The starting design was an antibody Fv set against a polymerase beta nucleotidyltransferase domain-containing protein from Runella.

Target: MQSLTTIIQYLENSLFFQTYNLEKIGIFGSVAREEDANDLDLLIDGDPSDFKKWIQFKEKIEADLAIKVDIMFEKYADPIILYRAKKDLIYATRH

Starting design: VH: QVQLQESGPGLVKPSETLSLTCTVSGYSISGSDYWGWIRQPPGKGLEWIGSIIATRIYFYNPSLKTRVTISVDTSKNQFSLKLSSVTAADTAVYYCARGLIYDSESDGESRVALDIWGQGTMVTVSS VL: QSALTQPPSASGSPGQSVTISCTGTSSDVKYFKGVSWYQQHPGKAPKLMIYEVSKRPSGVPDRFSGSKSGNTASLTVSGLQAEDEADYYCSSLLGGALEVFGGGTKLTVL

Structure prediction before any mutation:
């Protein structure tokens, strides 16, 4: 199981922020609570255009971290799920 | 032959949850494809409800997103819709559909077209 | 109402051509990239006729064609046949992921 710290370092050392024009990537759910997790839950505040690039984003992270990745976009997410996610929310940030 | 078939109750009481399942045959749902739910009130137009891409990327129509959940069961090759707190306004034919994700020749961005549809199932919310 | 505006009806006689318009309310040029058209006969599911403005999926006859100019996409049905009588919907993605349908056009073959 990858730790929260390792996942944040992975994301912050990546080209994802530049490639996807992101300022931050939200982590929530079991990983953000530092519990045993089956999935990495990501919250994206960005343009969901170009569906294949977001599939590639998901698949790259899944391959590198050996974990299944769920992606939600803030504009298109269930607000109740989003409200609960924001209680746990930890950000990896662009430098 | 890829086929999609909607199933679920045809009658739902107001304030309860509408629950539908789309069974996909002749094709694996676990691929990188787009799977969506669309509805059509009687005598009215089409309305996109929400979609799931690559089984794990979710998009919901902002006008409905407080009430919508879409889920996937890859072991059964199915995806499902739940719409909570229904009213008479939710009476419609509900369709599931597969989206062809294609690259635009004009700008290289990928987009979607709904190339395969289920037959549709009528759901009535009785007052 | 819908961010994509279609006329509510259109008509033509057999053998003629009919054009159905789909106009966006936004002036953003990328708004009309990837416009699709769907045909729906009464009681049936929609069928994809055109995608990416002008491309036909396999099995769609070439008398169905699509184009765009500015904020308006068009579906042209040439050589009109009785079975072309149906509802036609345009669609596009707004704001990256919001799939929006036009209000629909009832095509009548006279």
């Amino acid at each position: 199981m990858q730790s929260l710290t390792t996942i944040i370092q992975y994301l912050e050392n990546s080209l994802f922020f530049q490639t996807y024009n992101l300022e931050k990537i939200g982590i929530f759910g079991s990983v953000a609570r530092e519990e045993d997790a089956n999935d990495l839950d990501l919250l994206i505040d960005g343009d969901p255009s170009d569906f294949k690039k977001w599939i590639q984003f998901k698949e790259k992270i899944e391959a590198d971290l050996a974990i299944k990745v769920d992606i939600m976009f803030e504009k298109y997410a269930d607000p109740i799920i989003l409200y609960r996610a924001k209680k746990d929310l930890i950000y990896a940030t662009r430098h | 032959q890829v086929q999609l078939q909607e199933s679920g109750p045809g009658l739902v009481k107001p304030s309860e949850t509408l629950s539908l399942t789309c069974t996909v045959s002749g094709y694996s749902i676990s691929g990188s494809d787009y799977w969506g739910w669309i509805r059509q009130p009687p005598g009215k137009g089409l309305e996109w409800i929400g979609s799931i891409i690559a089984t794990r990327i979710y998009f919901y129509n902002p006008s409905l997103k407080t009430r919508v959940t879409i889920s996937v069961d890859t072991s059964k090759n199915q995806f499902s819709l739940k719409l909570s707190s229904v009213t008479a306004a939710d009476t419609a034919v509900y369709y599931c559909a597969r989206g062809l994700i294609y690259d635009s020749e004009s700008d290289g961005e990928s987009r979607v077209a709904l190339d395969i549809w289920g037959q549709g199932t009528m759901v009535t919310v009785s007052s | 109402q819908s961010a994509l505006t279609q006329p509510p009806s259109a008509s033509g006689s057999p053998g003629q051509s009919v054009t159905i318009s789909c106009t966006g309310t936004s002036s953003d040029v990328k708004y009309f990239k990837g416009v699709s058209w769907y045909q729906q006969h009464p009681g049936k599911a929609p069928k994809l006729m055109i995608y990416e403005v002008s491309k036909r999926p396999s099995g769609v006859p070439d008398r169905f064609s699509g184009s765009k100019s500015g904020n308006t996409a068009s579906l042209t049905v040439s050589g009109l046949q009785a079975e072309d009588e149906a509802d036609y919907y345009c669609s596009s993605l707004l704001g990256g992921a919001l799939e929006v349908f036009g209000g629909g056009t009832k095509l009548t073959v006279l």

Binder residues are marked HC (heavy chain) or LC (light chain) and numbered sequentially along each chain; unmarked residues belong to the target. All structures and binding changes here came from computational prediction, not measurement.

CDR-H2 lay along a target strand, making backbone hydrogen bonds to Ile71, with HC Arg56 reaching Asp39 and Asp70. Side chains from all three heavy-chain CDRs and CDR-L3 surrounded Phe51 on the neighbouring helix. CDR-H3 also met Asp50 and Lys52, while CDR-L3 and the end of CDR-H2 flanked Tyr76.

## Design 1: HC 101 and 103

With tryptophan in place of HC Ile101 and glycine in place of HC Asp103, the design ranked worse. The indole kept isoleucine's contacts with Phe51 and Lys52 and added Ile55, but glycine gave up the salt bridge to Lys52. HC Ser110 also traded its hydrogen bonds with Asp50 for bonds to Ser49. The extra packing may not have repaid those polar losses.

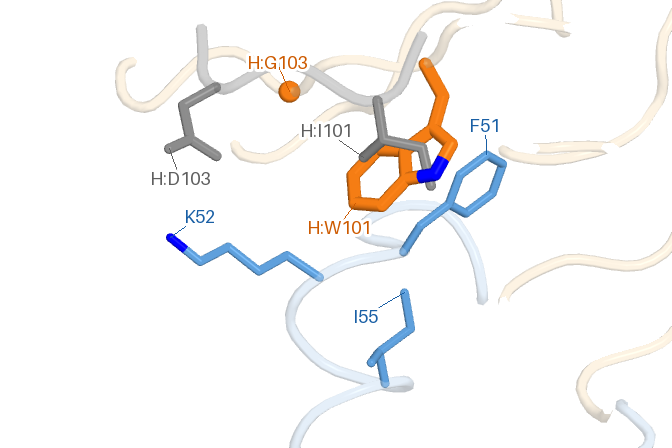
Tryptophan at HC 101 and glycine at HC 103 near Phe51, Lys52 and Ile55, with old side chains gray, new ones orange and target residues blue. In every panel, a dashed line is a polar contact in that particular model; only those that persist from model to model count as bonds in the text.

## Design 2: HC 57 and LC 94

Threonine in place of HC Ile57, with phenylalanine in place of LC Leu94, was predicted to diminish binding sharply. No reliable complex emerged. HC Ile57 had nestled among Trp54, Ile55, Lys58 and Ile71, largely greasy surroundings for a hydroxyl, while the LC Leu94 backbone had bonded to Tyr76. Either mutation could have been responsible.

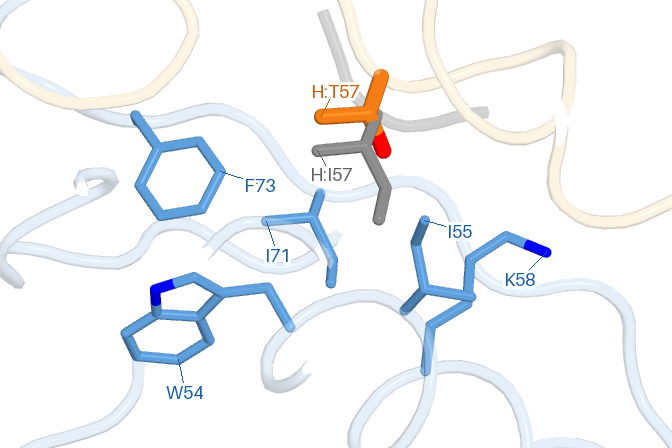
Threonine at HC 57 beside Trp54, Ile55, Lys58 and Ile71.

## Design 3: HC 56 and 103

Asparagine in place of HC Arg56 and glutamine in place of HC Asp103 ranked far worse, leaving the binding mode uncertain. Neutral amides could not recreate the salt bridges from HC Arg56 to Asp39 and Asp70, or from HC Asp103 to Lys52, which plausibly mattered.

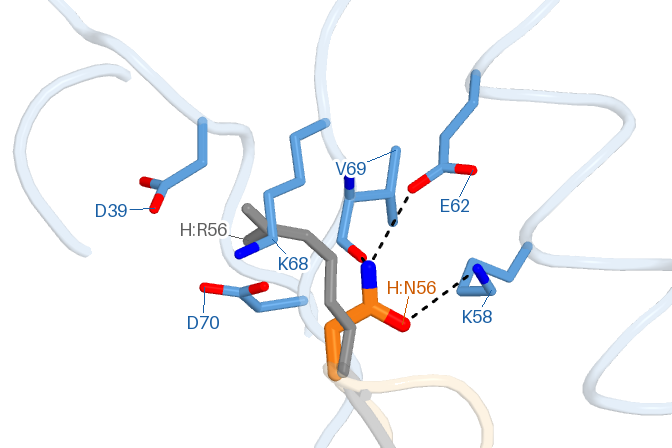
Asparagine at HC 56 with Asp39, Lys68, Val69 and Asp70.

## Design 4: HC 54 and LC 93

Proline in place of HC Ala54, alongside phenylalanine in place of LC Leu93, was expected to reduce affinity greatly. The model could not place this Fv with confidence. The original residues had touched Ile55 and Phe51, respectively; proline might have strained CDR-H2, or the new ring might have crowded Phe51.

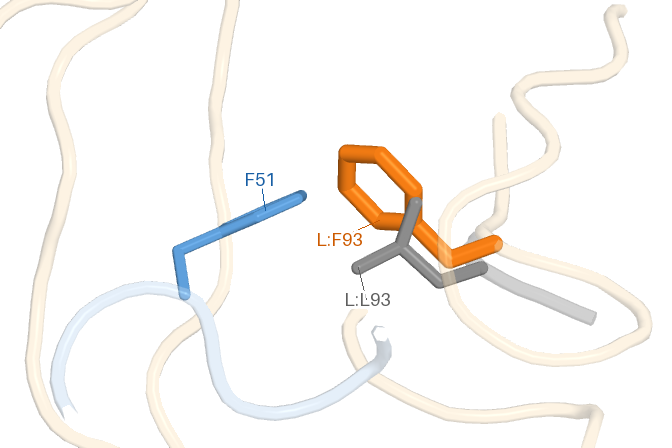
Phenylalanine at LC 93 next to Phe51.

## Design 5: LC 93 and 96

Phenylalanine in place of both LC Leu93 and LC Gly96 ranked far worse and gave no dependable structure. The glycine had only grazed Asp47, Pro48, Ser49, Phe51 and Tyr76. Two added rings may have overfilled this space, though the mutation shared with design 4 was never tested alone.

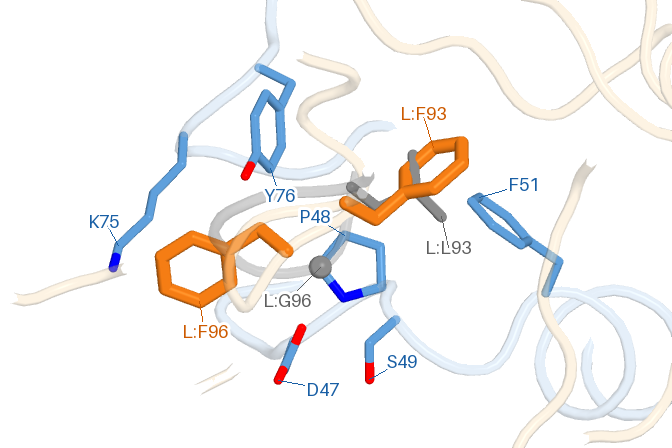
Phenylalanines at LC 93 and 96 near Pro48, Phe51 and Tyr76.

## Design 6: HC 56 and LC 95

Lysine in place of HC Arg56 and arginine in place of LC Gly95 were together predicted to diminish binding severely. The docking became uncertain. Lysine kept the charge but lacked the broad guanidinium suited to spanning two aspartates, and a side chain at LC 95 might have disturbed its backbone bond to Tyr76.

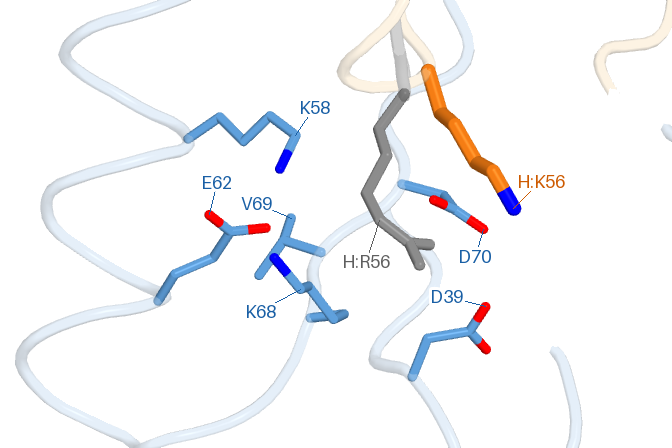
Lysine at HC 56 with Asp39, Lys68 and Asp70.

## Design 7: HC 60

Arginine in place of HC Tyr60 ranked far worse, with no trustworthy complex. The tyrosine had rested against Asp78 and made a backbone hydrogen bond with Tyr76. A nearby acid might have welcomed arginine, so the contacts offered no clear explanation; perhaps the ring supported the local fold.

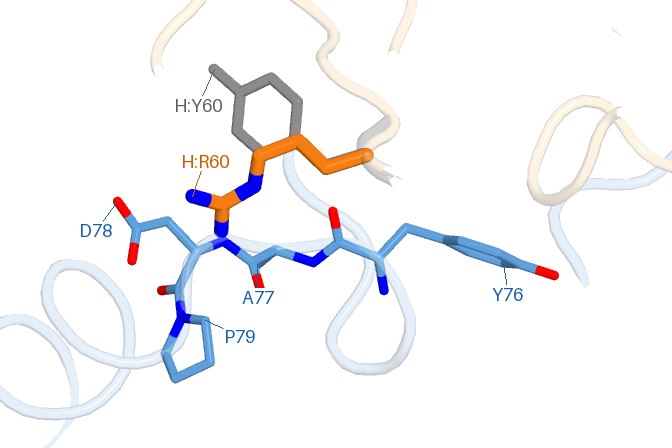
Arginine at HC 60, laid onto the parent's pose, near Tyr76 and Asp78.

## Design 8: HC 57

Leucine in place of HC Ile57 was expected to reduce affinity steeply. This mutation alone left the model without a convincing arrangement. Since the two residues match in size and are both hydrophobic, the site between Trp54 and Ile71 appeared to depend on isoleucine's particular shape.

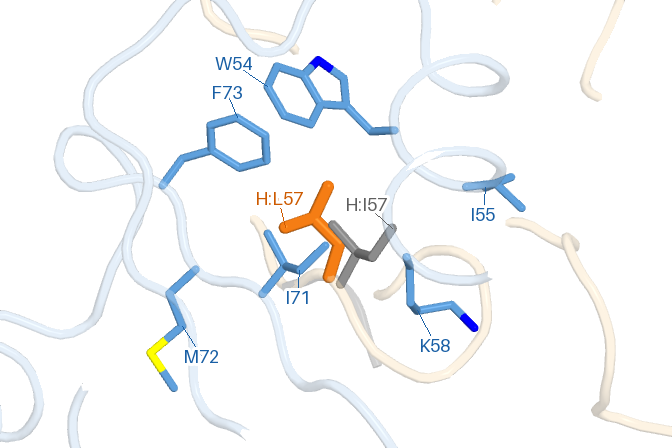
Leucine at HC 57, overlaid on the parent's pose, among Trp54, Ile55, Lys58 and Ile71.

## Design 9: HC 109

Methionine in place of HC Glu109 was predicted to boost binding. Glutamate had sat against Asp50, acid beside acid. Methionine kept that contact and reached Ser49 too, probably relieving repulsion while supplying a flexible packing surface. Elsewhere, LC Ala97 gained contact with Phe51. This became the parent sequence.

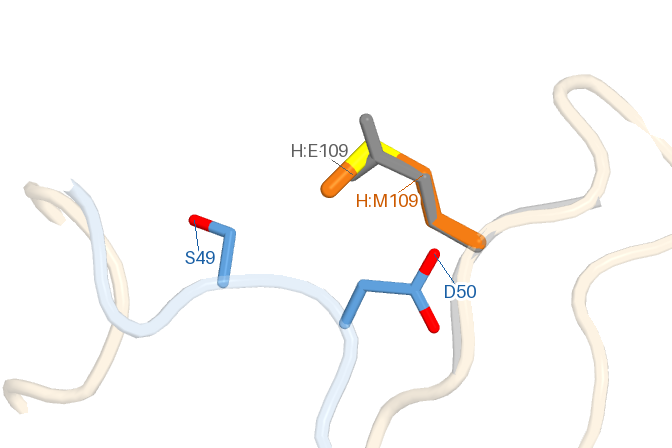
Methionine at HC 109 beside Ser49 and Asp50.

## Design 10: HC 53 and LC 95

The design with leucine in place of both HC Ile53 and LC Gly95 ranked far worse. Its orientation on the target was unresolved. HC Ile53 had packed against Phe51 and Ile55, while LC Gly95 had bonded to Tyr76 through its backbone. As in design 6, CDR-L3 may have needed glycine's compactness or flexibility.

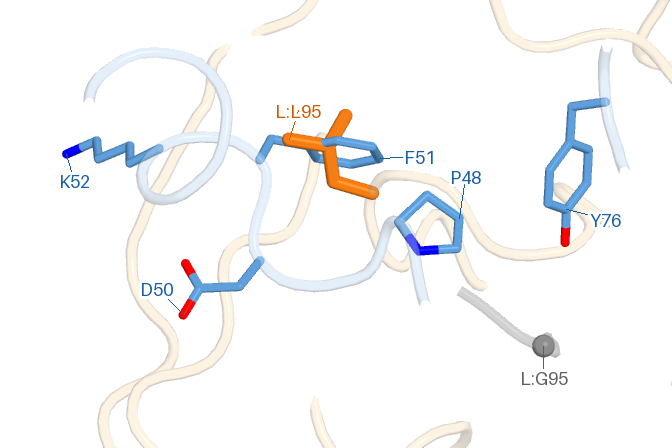
Leucine at LC 95, superimposed on the parent's pose, near Pro48, Phe51 and Tyr76.

## Design 11: HC 53 and 112

Leucine in place of HC Ile53, this time with proline in place of HC Val112, was expected to enhance affinity. Leucine still met Phe51 and Ile55, and proline took over valine's contact with Phe51. Proline may have stiffened CDR-H3, but the contacts did not explain the gain or separate the mutations. Both entered the parent sequence, and leucine's acceptance here cast suspicion on the LC mutation in design 10.

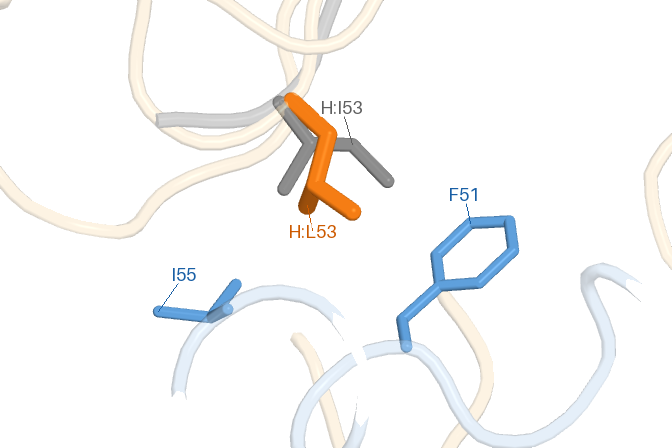
Leucine at HC 53 against Phe51 and Ile55.

## Design 12: HC 57 and 109

Histidine in place of HC Ile57, combined with glycine in place of HC Met109, ranked far worse. No credible complex was predicted. The pair put a polar ring into the site formed by Trp54, Lys58 and Ile71 and removed the side chain lying against Ser49 and Asp50; either could have been costly.

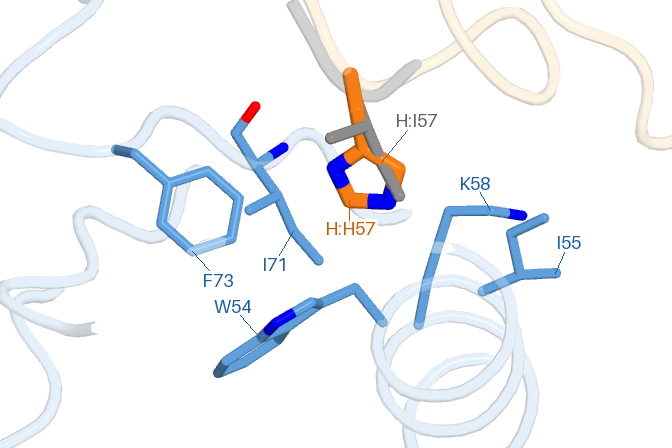
Histidine at HC 57, placed on the parent's pose, near Trp54, Lys58 and Ile71.

## Design 13: HC 56

Phenylalanine in place of HC Arg56 was predicted to diminish binding substantially. The ring leaned on Lys58 and the residue kept its backbone bond to Ile71, but both salt bridges vanished, as did the packing with Lys68 and Val69. Backbone bonds from HC Tyr58 to Ile71 and HC Tyr60 to Tyr76 also went, suggesting that arginine had helped anchor the whole strand.

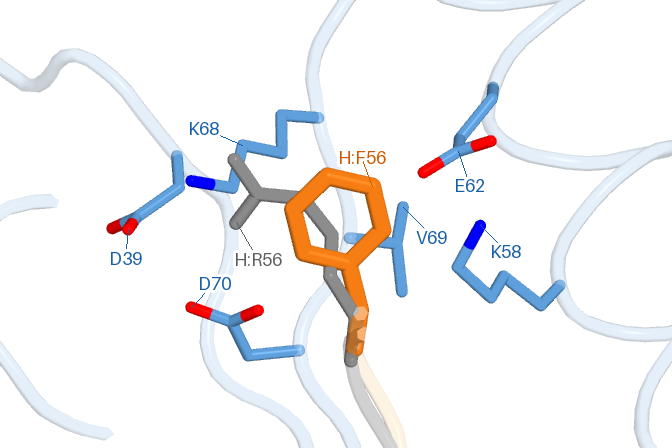
Phenylalanine at HC 56 with Asp39, Lys58, Lys68 and Asp70.

## Design 14: HC 57 and 59

With valine in place of HC Ile57 and leucine in place of HC Phe59, the design ranked far worse. Valine retained Ile71 and picked up Phe73 but no longer reached Trp54 or Lys58. Leucine touched the same partners as phenylalanine: Pro48, Phe51, Phe73 and Tyr76. The smaller side chains probably filled this aromatic-rich surface less completely.

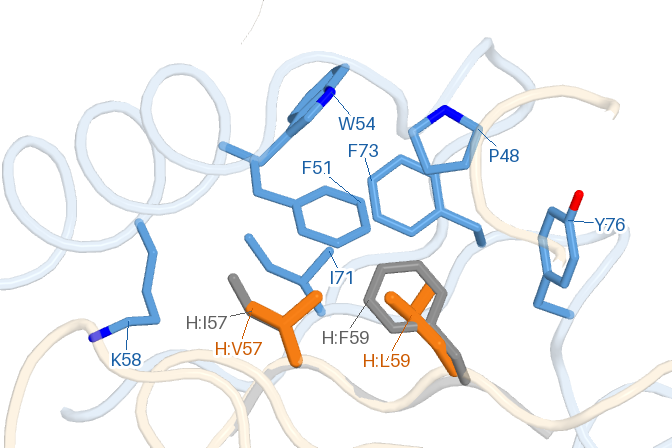
Valine at HC 57 and leucine at HC 59 among Phe51, Trp54, Ile71, Phe73 and Tyr76.

## Design 15: HC 53

Valine in place of HC Leu53 left predicted binding essentially unchanged. It preserved the contacts with Phe51 and Ile55, so this position seemed relaxed about aliphatic shape. The parent sequence kept leucine.

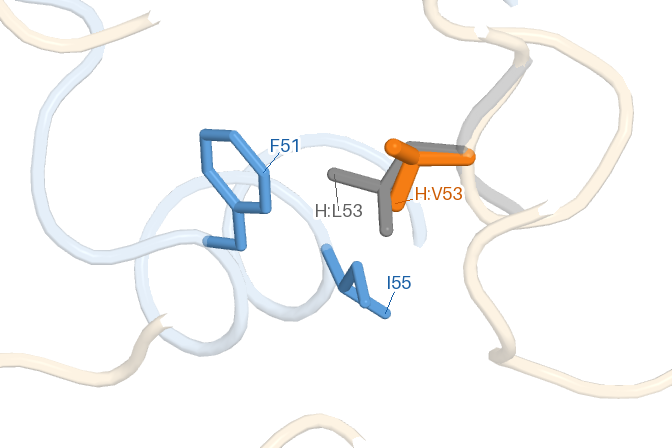
Valine at HC 53 beside Phe51 and Ile55.

## Design 16: HC 59 and 110

Tryptophan in place of HC Phe59 and asparagine in place of HC Ser110 were expected to reduce affinity drastically. The complex could not be modelled reliably. Serine had hydrogen-bonded to Asp50 and the backbone of Phe51 and Lys52, at the start of the helix. Asparagine may have been too long for that network, or tryptophan too large for the aromatic cluster.

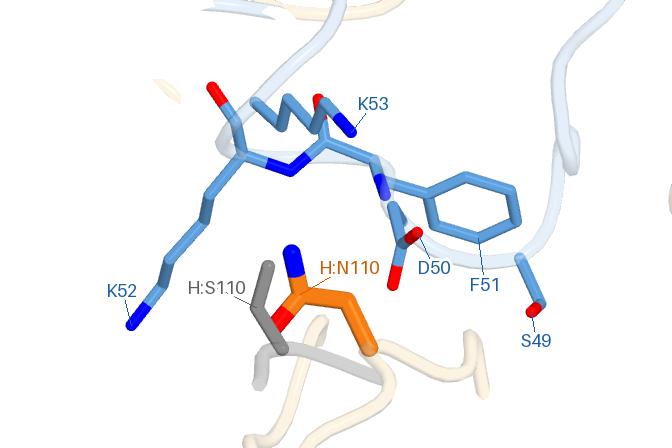
Asparagine at HC 110 near Asp50, Phe51 and Lys52.

## Design 17: HC 34 and LC 34

Histidine in place of HC Tyr34, together with aspartate in place of LC Gly34, ranked better. Histidine packed against Phe51 as tyrosine had, and neither residue at LC 34 made steady contact with the target. HC Tyr58 newly touched Asp70, but the source of the gain remained unclear. Both mutations joined the parent sequence.

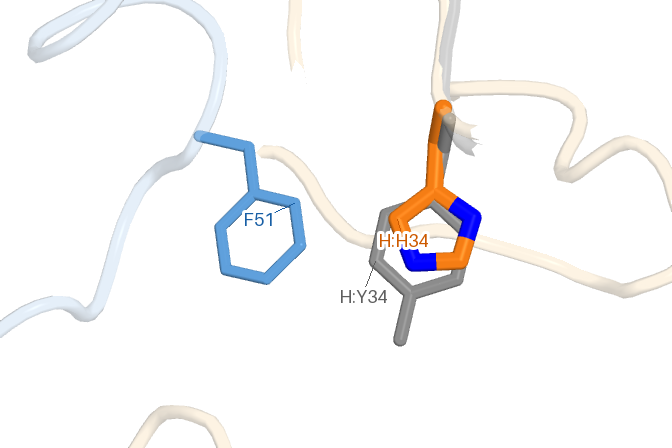
Histidine at HC 34 next to Phe51.

## Design 18: LC 33 and 98

Aspartate in place of LC Lys33, with tyrosine in place of LC Leu98, was predicted to diminish binding. LC 33 stayed clear of the target, and tyrosine met Tyr76 as leucine had. LC Ala97 gained a backbone bond to Tyr76, but HC Ser32 and HC Ile57 lost Ile55, and HC Ser32 its hydrogen bond to Glu59. The Fv may have tilted slightly away from the helix.

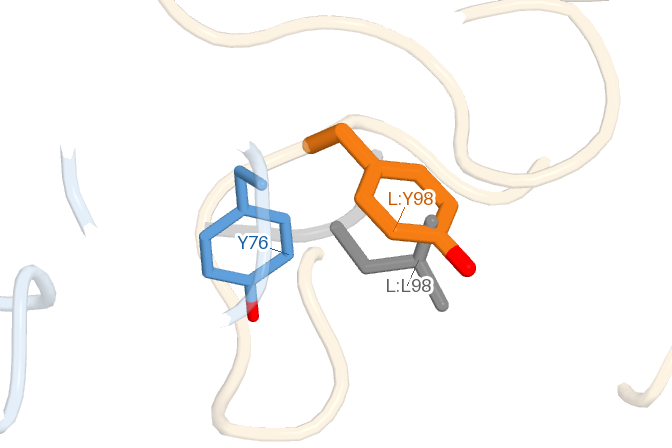
Tyrosine at LC 98 beside Tyr76.

## What the predictions favored

Design 17 was the best overall, ranking far better than the start with a confidently predicted interface. It carried HC His34, HC Leu53, HC Met109, HC Pro112 and LC Asp34.

Final design: VH: QVQLQESGPGLVKPSETLSLTCTVSGYSISGSDHWGWIRQPPGKGLEWIGSILATRIYFYNPSLKTRVTISVDTSKNQFSLKLSSVTAADTAVYYCARGLIYDSESDGMSRPALDIWGQGTMVTVSS VL: QSALTQPPSASGSPGQSVTISCTGTSSDVKYFKDVSWYQQHPGKAPKLMIYEVSKRPSGVPDRFSGSKSGNTASLTVSGLQAEDEADYYCSSLLGGALEVFGGGTKLTVL

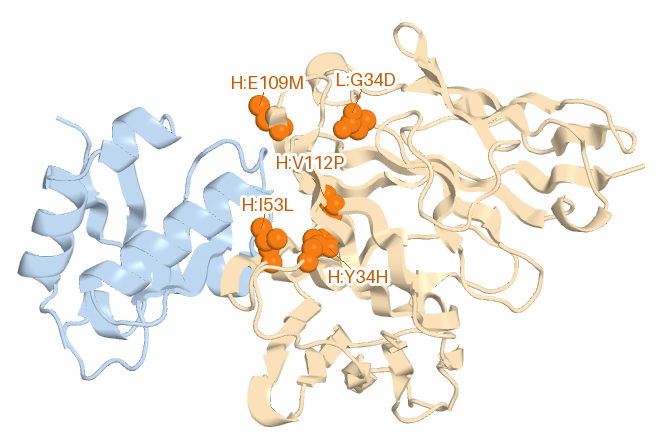
The final complex, with target pale blue, binder pale orange and side chains that differ from the start as orange spheres.

The predictions favored keeping the CDR-H2 core: arginine at HC 56 for Asp39 and Asp70, isoleucine at HC 57 between helix and strand, and tyrosine at HC 60. Single mutations supported each. On weaker evidence from paired mutations, they favored phenylalanine at HC 59 in the aromatic cluster, aspartate at HC 103 for Lys52, a small serine at HC 110 and glycine at LC 95.

Around Phe51, the preferred arrangement was a modest aliphatic residue at HC 53, with histidine at HC 34 and proline at HC 112, although neither of those two was tested alone. Beside Asp50, neutral methionine at HC 109 was favored over an acid. The changes to avoid, by these predictions, were removing salt bridges, adding bulk to CDR-L3 and reshaping HC 57 even conservatively.